Biochemist: The target is a DUF5004 domain-containing protein from Sphingobacterium phlebotomi: MSNLYKFLNTMRTKQCLLWLCYSCILWLSACTKLDNGDYVMPITLYEKLQGTWTLTDLKQIDETAKIAGLKPDEMSLYNQFDFNTLQIVLETDDDGIPTIYQVTGNAPVLFETNGFWELENPFPMADGSAPIIQLYRDAEKSILTGKLHVVGMPGASPQMELKLTRSQAGVPYVSYLYQLTDLNLK

The starting minibinder is: DSFFNFLLFFSKTKDRRYLFRILLRIVMKLEKILKKKKKDSKNGKKYKKMMKMLFKAMLKMALKED

Modelled complex:
């Protein structure tokens, strides 16, 4: 009862605020047309990331030791386990929109091997932070299953580095660094 | 197998960071031994199997985020 009364009284104020917010959003959309036109396709990071990526090394990083400055703080798993067949496939459609991802070969069970992907931000970040690949179980990209940080971006070199970090109570304790190459490029 | 079940029980009731560091130290020592014993296929096979078992336990502890 009291919530309904407050809701009715605040609806008039909220409706005005909502119309102001919608006007601001529309105004911001008009202002950003100079930078974000639907007819102009700026180069996104998807063009660089799509493809079939073959593992060249997999490192397990002890984040607790790394923060404390203790050595050793990492271990290569590549030669001790049969991970040399591991590939990560990142696909896009004809419009460059991300579609499925697939992990093939012998892989550690750290994230789901099939699903859908997108970047949290498809454009380079101004602060230089690593792009984040978000992994989903569903095509609607509503069920998040994992995140991979692109800590090494492919460019002139056909090499990519993906980092998966596990935390407890917000404190990282282990990371897995995937070092990958695109064998289809010379 | 009972060792892996014991670790899994600890990971549910204990700080995973602490248990993970213990397992990681063990795996790193086994890696050193495996490098030295590369020519001895009998002992090398046993150490490689133990490393795979411990790595699987560490992966199970790392499956779930906080």
């Amino acid at each position: 009862m009291s919530n309904l009364y407050k809701f009715l009284n605040t609806m008039r104020t909220k409706q005005c605020l909502l119309w102001l917010c919608y006007s601001c959003i529309l105004w911001l959309s008009a202002c950003t047309k100079l930078d974000n036109g639907d007819y102009v396709m700026p180069i996104t990071l998807y063009e660089k990331l799509q493809g079939t990526w073959t593992l060249t090394d997999l490192k397990q990083i002890d984040e607790t030791a790394k923060i404390a400055g203790l050595k050793p703080d990492e271990m290569s798993l590549y030669n001790q386990f049969d991970f040399n067949t591991l590939q990560i496939v990142l696909e896009t459609d004809d419009d460059g929109i991300p579609t499925i991802y697939q992990v093939t070969g012998n892989a550690p069970v750290l994230f789901e091997t099939n699903g859908f992907w997108e970047l949290e931000n498809p454009f380079p970040m101004a602060d230089g932070s690593a792009p984040i690949i978000q992994l989903y179980r569903d095509a609607e990209k509503s069920i998040l299953t994992g995140k991979l940080h692109v800590v090494g971006m492919p460019g002139a070199s056909p090499q990519m580095e993906l980092k998966l970090t596990r935390s407890q109570a917000g404190v990282p304790y282990v990371s897995y660094l995937y070092q990958l190459t695109d064998l289809n490029l010379k | 197998d009972s060792f892996f079940n014991f670790l899994l029980f600890f990971s549910k009731t204990k700080d995973r960071r602490y248990l993970f560091r213990i397992l990681l130290r063990i795996v790193m020592k086994l890696e050193k031994i495996l490098k030295k014993k590369k020519k001895d296929s009998k002992n090398g096979k046993k150490y490689k199997k133990m490393m795979k078992m411990l790595f699987k336990a560490m992966l199970k502890m790392a499956l779930k985020e906080d």

Structural biologist: Nothing here is measured; every structure and effect on binding is a model's prediction.

Biochemist: Is the binder mutation pair D15→A + F55→Y expected to enhance or reduce affinity?

Structural biologist: Neither is expected, so the starting design remains the baseline. D15, in a loop, only grazes target Q168, while F55 on helix 3 rests against target L77, F81 and P108. The variant cannot be placed confidently, leaving its contacts unknown.

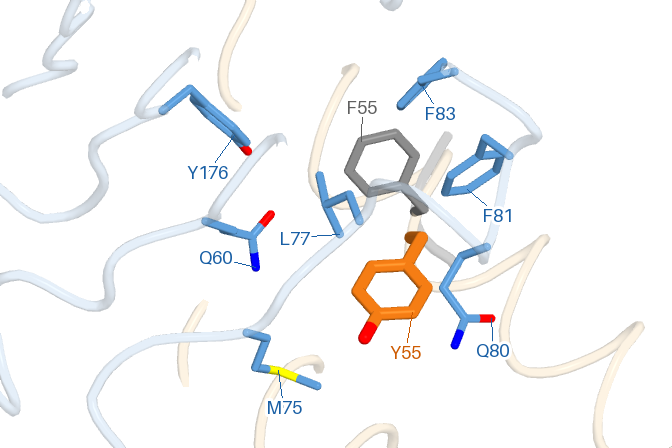
F55→Y near target L77 and F81, with the old side chain gray, the new one orange and target residues blue. Here and below, any dashes link polar atoms that lie close in one sampled model; the text follows the consensus of the predictions, so the two can differ.

Biochemist: Is R17→E + E31→A + M58→L predicted to be neutral for binding?

Structural biologist: No, detrimental. On helix 2, R17 contacts target Q168, V171 and Y173, and E31 meets target M75 and Q80; M58 hardly reaches the target. Reversing one charge and removing another may hurt, but the variant's placement is too uncertain to tell.

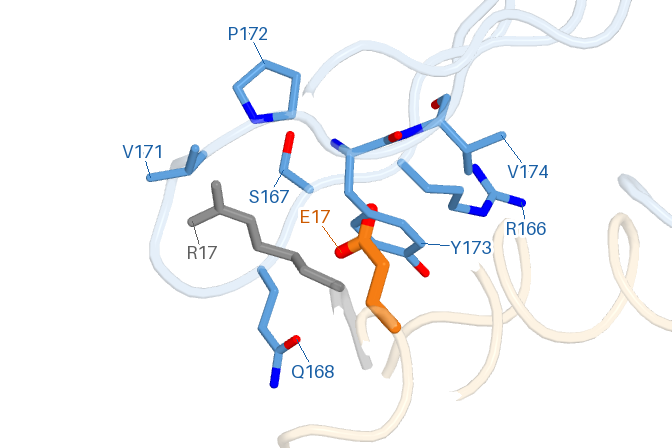
R17→E near target Q168, V171 and Y173, with the variant laid onto the baseline's pose.

Biochemist: Does R16→L + F20→W + V27→N improve predicted binding?

Structural biologist: No, it worsens it. These helix 2 positions normally meet target Q168, Y173 and M75, respectively. Tryptophan adds bulk and asparagine polarity, but with no reliable pose the cause stays open.

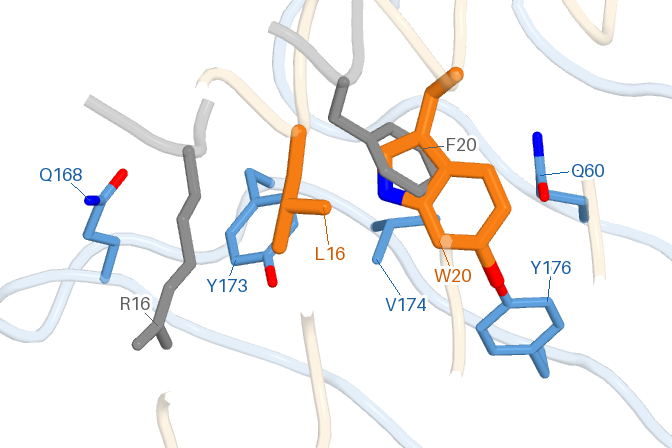
F20→W and R16→L near target Q168, Y173 and V174.

Biochemist: Is K64→L a stronger or weaker predicted binder than the baseline?

Structural biologist: About on par. This lysine in the binder's tail just brushes target R166, and leucine makes no lasting contact. Neighboring E65 loses its salt bridge to target R166 at no evident net cost.

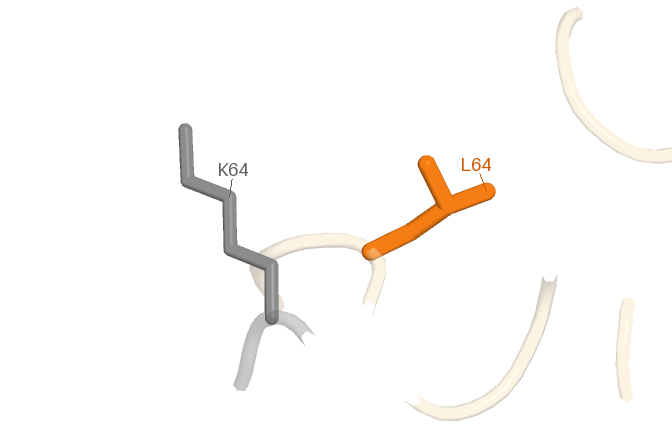
K64→L, with no target residue close enough to be drawn.

Biochemist: What would you expect L24→M to do to binding?

Structural biologist: Probably strengthen it, and this becomes the baseline. On helix 2, leucine lies against target D62; methionine keeps that contact and adds target E74 and M75. Its longer, flexible chain plausibly fits this surface better, although a few contacts elsewhere disappear.

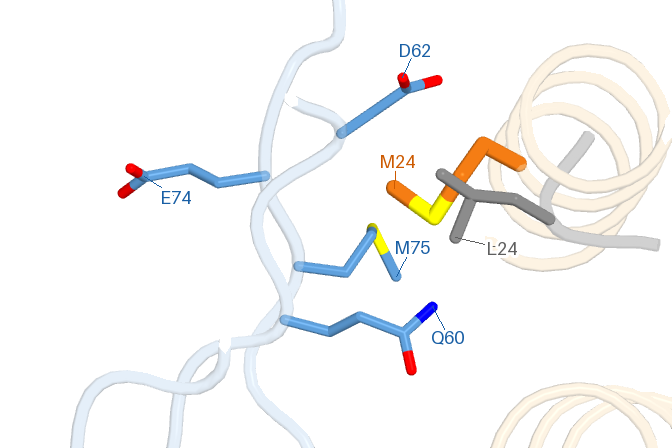
L24→M beside target D62, E74 and M75.

Biochemist: Is V27→Y + F55→I expected to raise or lower affinity?

Structural biologist: Expected to raise it, so both carry forward. Tyrosine retains valine's contact with target M75, and isoleucine covers the same target M75, L77, Q80 and F81 as phenylalanine now does. Binder L59 also gains target F83. The fit may be snugger, but neither mutation can be credited alone.

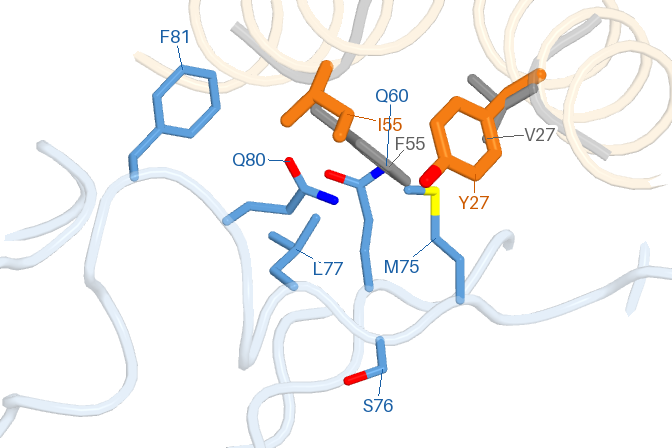
F55→I and V27→Y around target M75, L77, Q80 and F81.

Biochemist: Is K56→M a neutral change in the predictions?

Structural biologist: Yes, neutral. Both residues lean from helix 3 onto target F81. Lysine's hydrocarbon stem presumably already supplies what methionine offers the ring.

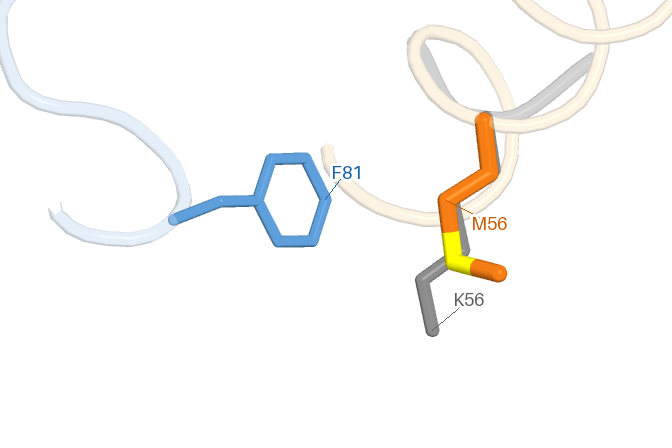
K56→M beside target F81.

Biochemist: Does Y27→A + M28→W + L59→A improve modelled binding?

Structural biologist: No, it makes it far worse. A27 still touches target M75, but W28 loses it, keeping only target P72. On helix 3, L59 sits against target F83, P108 and Y176, whereas alanine scarcely reaches that pocket. Emptying a hydrophobic site is a likely cost, though the mutations are not separated.

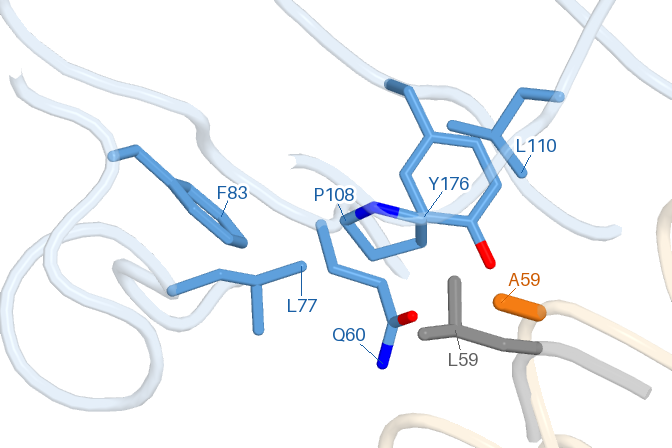
L59→A facing target F83, P108, L110 and Y176.

Biochemist: Is M28→V + K52→R + K64→H + E65→D predicted to bind more strongly or more weakly?

Structural biologist: More strongly, and all four enter the baseline. V28 keeps target P72 while giving up M75, R52 stays on target F81, and H64 remains peripheral. D65 still lies against target R166 and adds a hydrogen bond to the backbone of target S167. The shorter acid may help secure the tail, but its share is unknown.

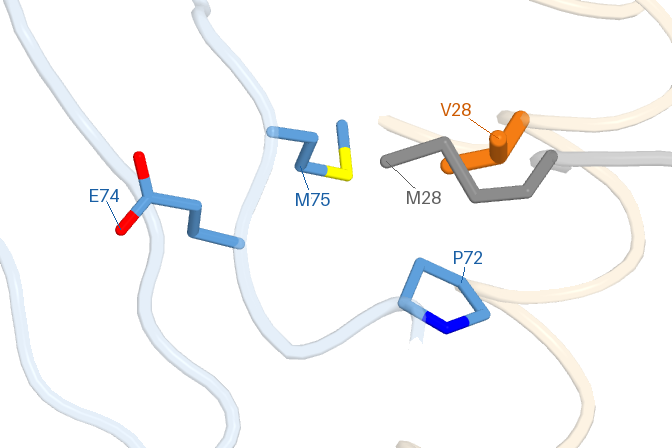
M28→V near target P72 and M75.

Biochemist: What should I55→K do to binding?

Structural biologist: Probably weaken it. Lysine meets the same target M75, L77, Q80 and F81, but brings a charge to a mostly nonpolar patch. I infer that shielding that charge from water is costly.

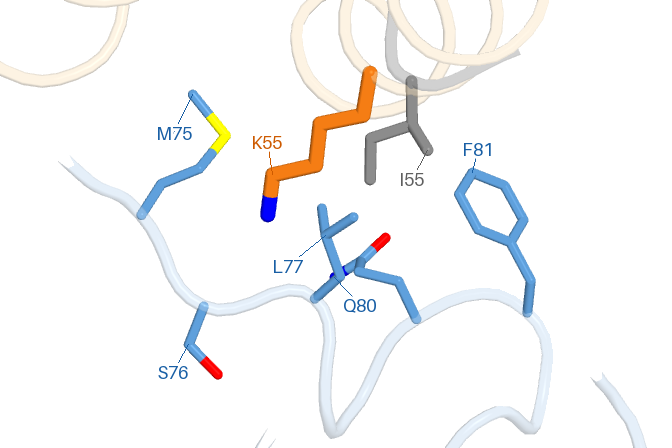
I55→K among target M75, L77, Q80 and F81.

Biochemist: Is R16→E + Y27→L + K56→D + D66→I expected to enhance or reduce affinity?

Structural biologist: Expected to reduce it sharply. E16 loses arginine's packing and hydrogen bond with target Y173. L27 cannot make the hydrogen bond that Y27 now forms with target Q80, and short D56 nearly leaves target F81. Terminal I66 gains contacts with target Q168 and A169, apparently too little to compensate.

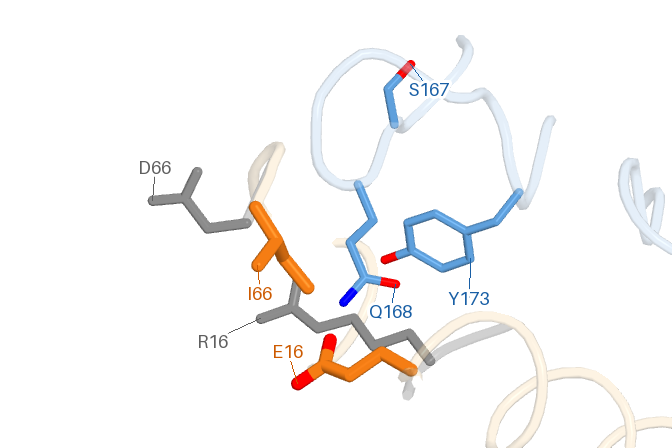
D66→I and R16→E near target S167, Q168 and Y173.

Biochemist: Is R52→W + M61→Q + H64→L neutral for predicted binding?

Structural biologist: Yes, so the baseline stands. Tryptophan extends from target F81 to F83, and L64 gains a backbone hydrogen bond to target R166. However, Q61 loses methionine's backbone bond to target Y173, and binder L59 loses target F83. Gains and losses may cancel.

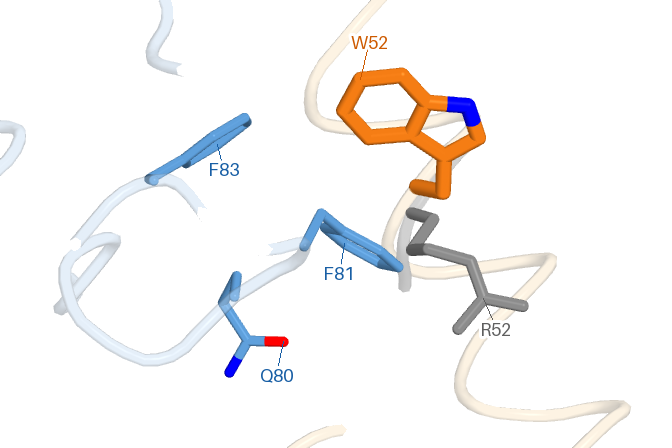
R52→W near target F81 and F83.

Biochemist: Does D15→L + I55→M improve computed binding?

Structural biologist: No, it worsens it. L15 stays marginal, and M55 keeps isoleucine's partners. Binder K14 and R16 lose their backbone hydrogen bonds to target Q168, so the loop may be disturbed, or methionine may fit position 55 less well.

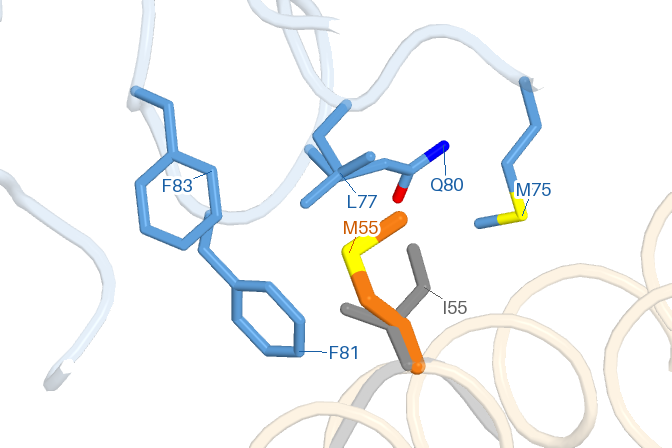
I55→M among target M75, L77, Q80 and F81.

Biochemist: Is R16→K + R25→E + A62→V + H64→R a stronger or weaker predicted binder?

Structural biologist: Weaker. K16 still lies against target Q168 and Y173 but loses the hydrogen bonds to both. E25 keeps target P72, and R64 has no stable partner. V62, ending helix 3, loses alanine's backbone bond to target R166, perhaps because a branched side chain crowds that spot.

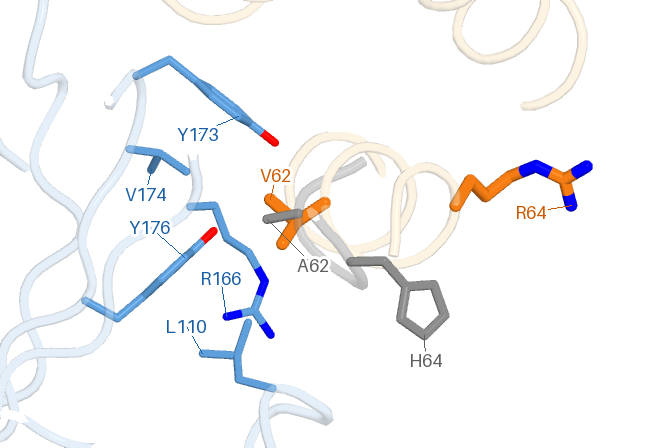
A62→V and H64→R near target R166, Y173 and Y176.

Biochemist: What would you expect from Y27→N + L63→S?

Structural biologist: Probably no change in binding. N27 keeps target M75 without the hydrogen bond to Q80. S63, in the tail, gives up target V109 but retains its backbone bond to target R166. Neither lost contact looks essential, though a new salt bridge from binder R21 to target D62 may compensate.

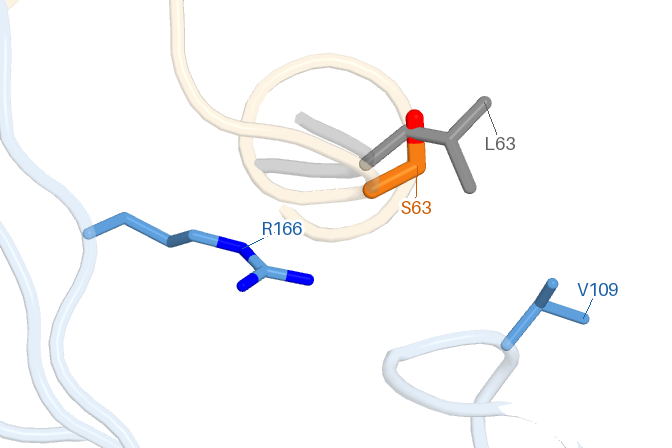
L63→S near target V109 and R166.

Biochemist: Is M61→L expected to raise or lower affinity?

Structural biologist: Expected to do neither. This helix 3 position hydrogen-bonds to target Y173 through its backbone, which leucine does just as methionine does.

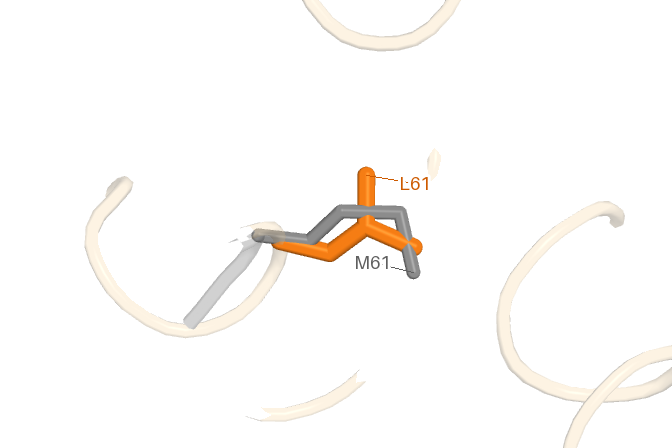
M61→L, with no target residue close enough to be drawn.

Biochemist: Is V28→A + I55→R predicted to be neutral?

Structural biologist: No, detrimental. A28 still touches target P72, and R55 keeps isoleucine's partners, even adding a hydrogen bond to target Q80. As with lysine, a charge on this greasy patch is the likely trouble, though the smaller residue 28 could contribute.

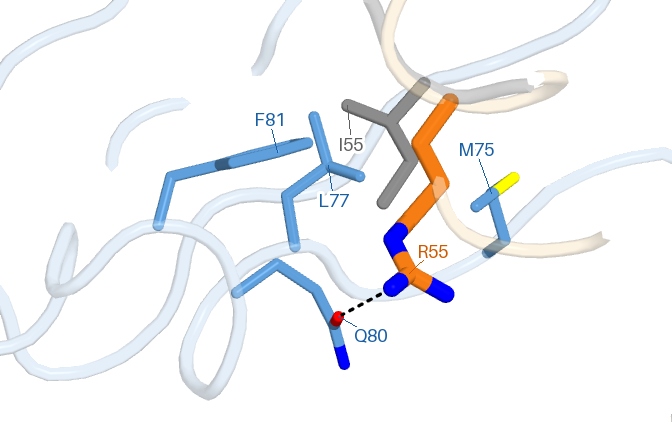
I55→R among target M75, L77, Q80 and F81.

Biochemist: Does R16→K + Y18→I + L63→A improve predicted binding?

Structural biologist: Yes, and all three are kept. K16 loses the hydrogen bond to target Y173 but keeps its packing and, this time, the backbone bond to target Q168. Position 18 on helix 2 has no steady partner before or after. A63 drops target V109 and retains its backbone bond to target R166. These contacts do not explain the gain.

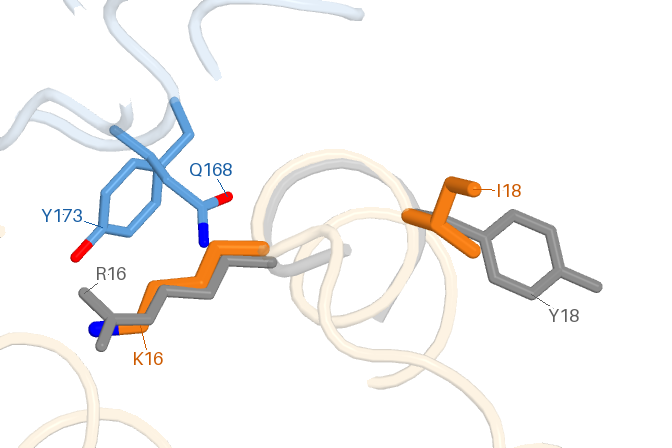
R16→K and Y18→I, with target Q168 and Y173.

Biochemist: Which design comes out best overall?

Structural biologist: That one, with a confidently modelled interface and far better predicted binding than the start. It carries R16→K + Y18→I + L24→M + V27→Y + M28→V + K52→R + F55→I + L63→A + K64→H + E65→D: DSFFNFLLFFSKTKDKRILFRILMRIYVKLEKILKKKKKDSKNGKKYKKMMRMLIKAMLKMAAHDD

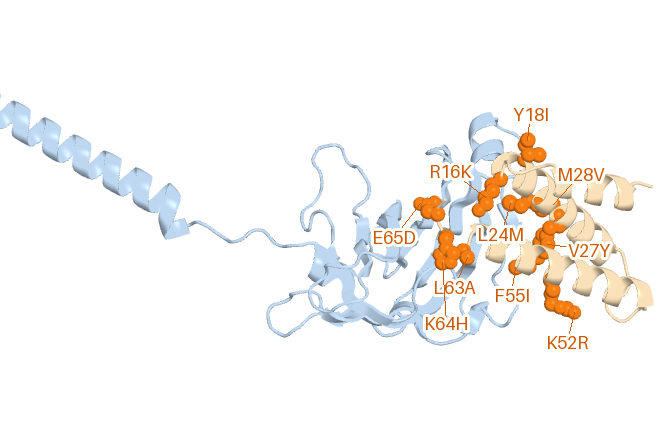
The final complex, with the target pale blue, the binder pale orange and side chains differing from the start as orange spheres.

Biochemist: What does this target want from a binder?

Structural biologist: The predictions favor a hydrophobic center spread over two helices. Methionine at binder position 24, reaching target D62, E74 and M75, is the one gain isolated. Isoleucine at 55 suits target M75, L77 and F81, leucine at 59 fills the pocket by target F83, P108 and Y176, and phenylalanine at 20 rests on target Y173 and V174.

Around that center, they favor long side chains at 52 and 56 against target F81, and lysine or arginine at 16 beside target Q168 and Y173. Alanine at 62 and the tail, including aspartate at 65, hydrogen-bond along target R166 and S167, largely through backbone atoms. Positions 61, 63 and 64 tolerate substitution.

Above all, they disfavor a positive charge at 55. On evidence from combined mutations only, they also argue against shrinking 59, enlarging 62, and placing acids at 16, 17 or 56.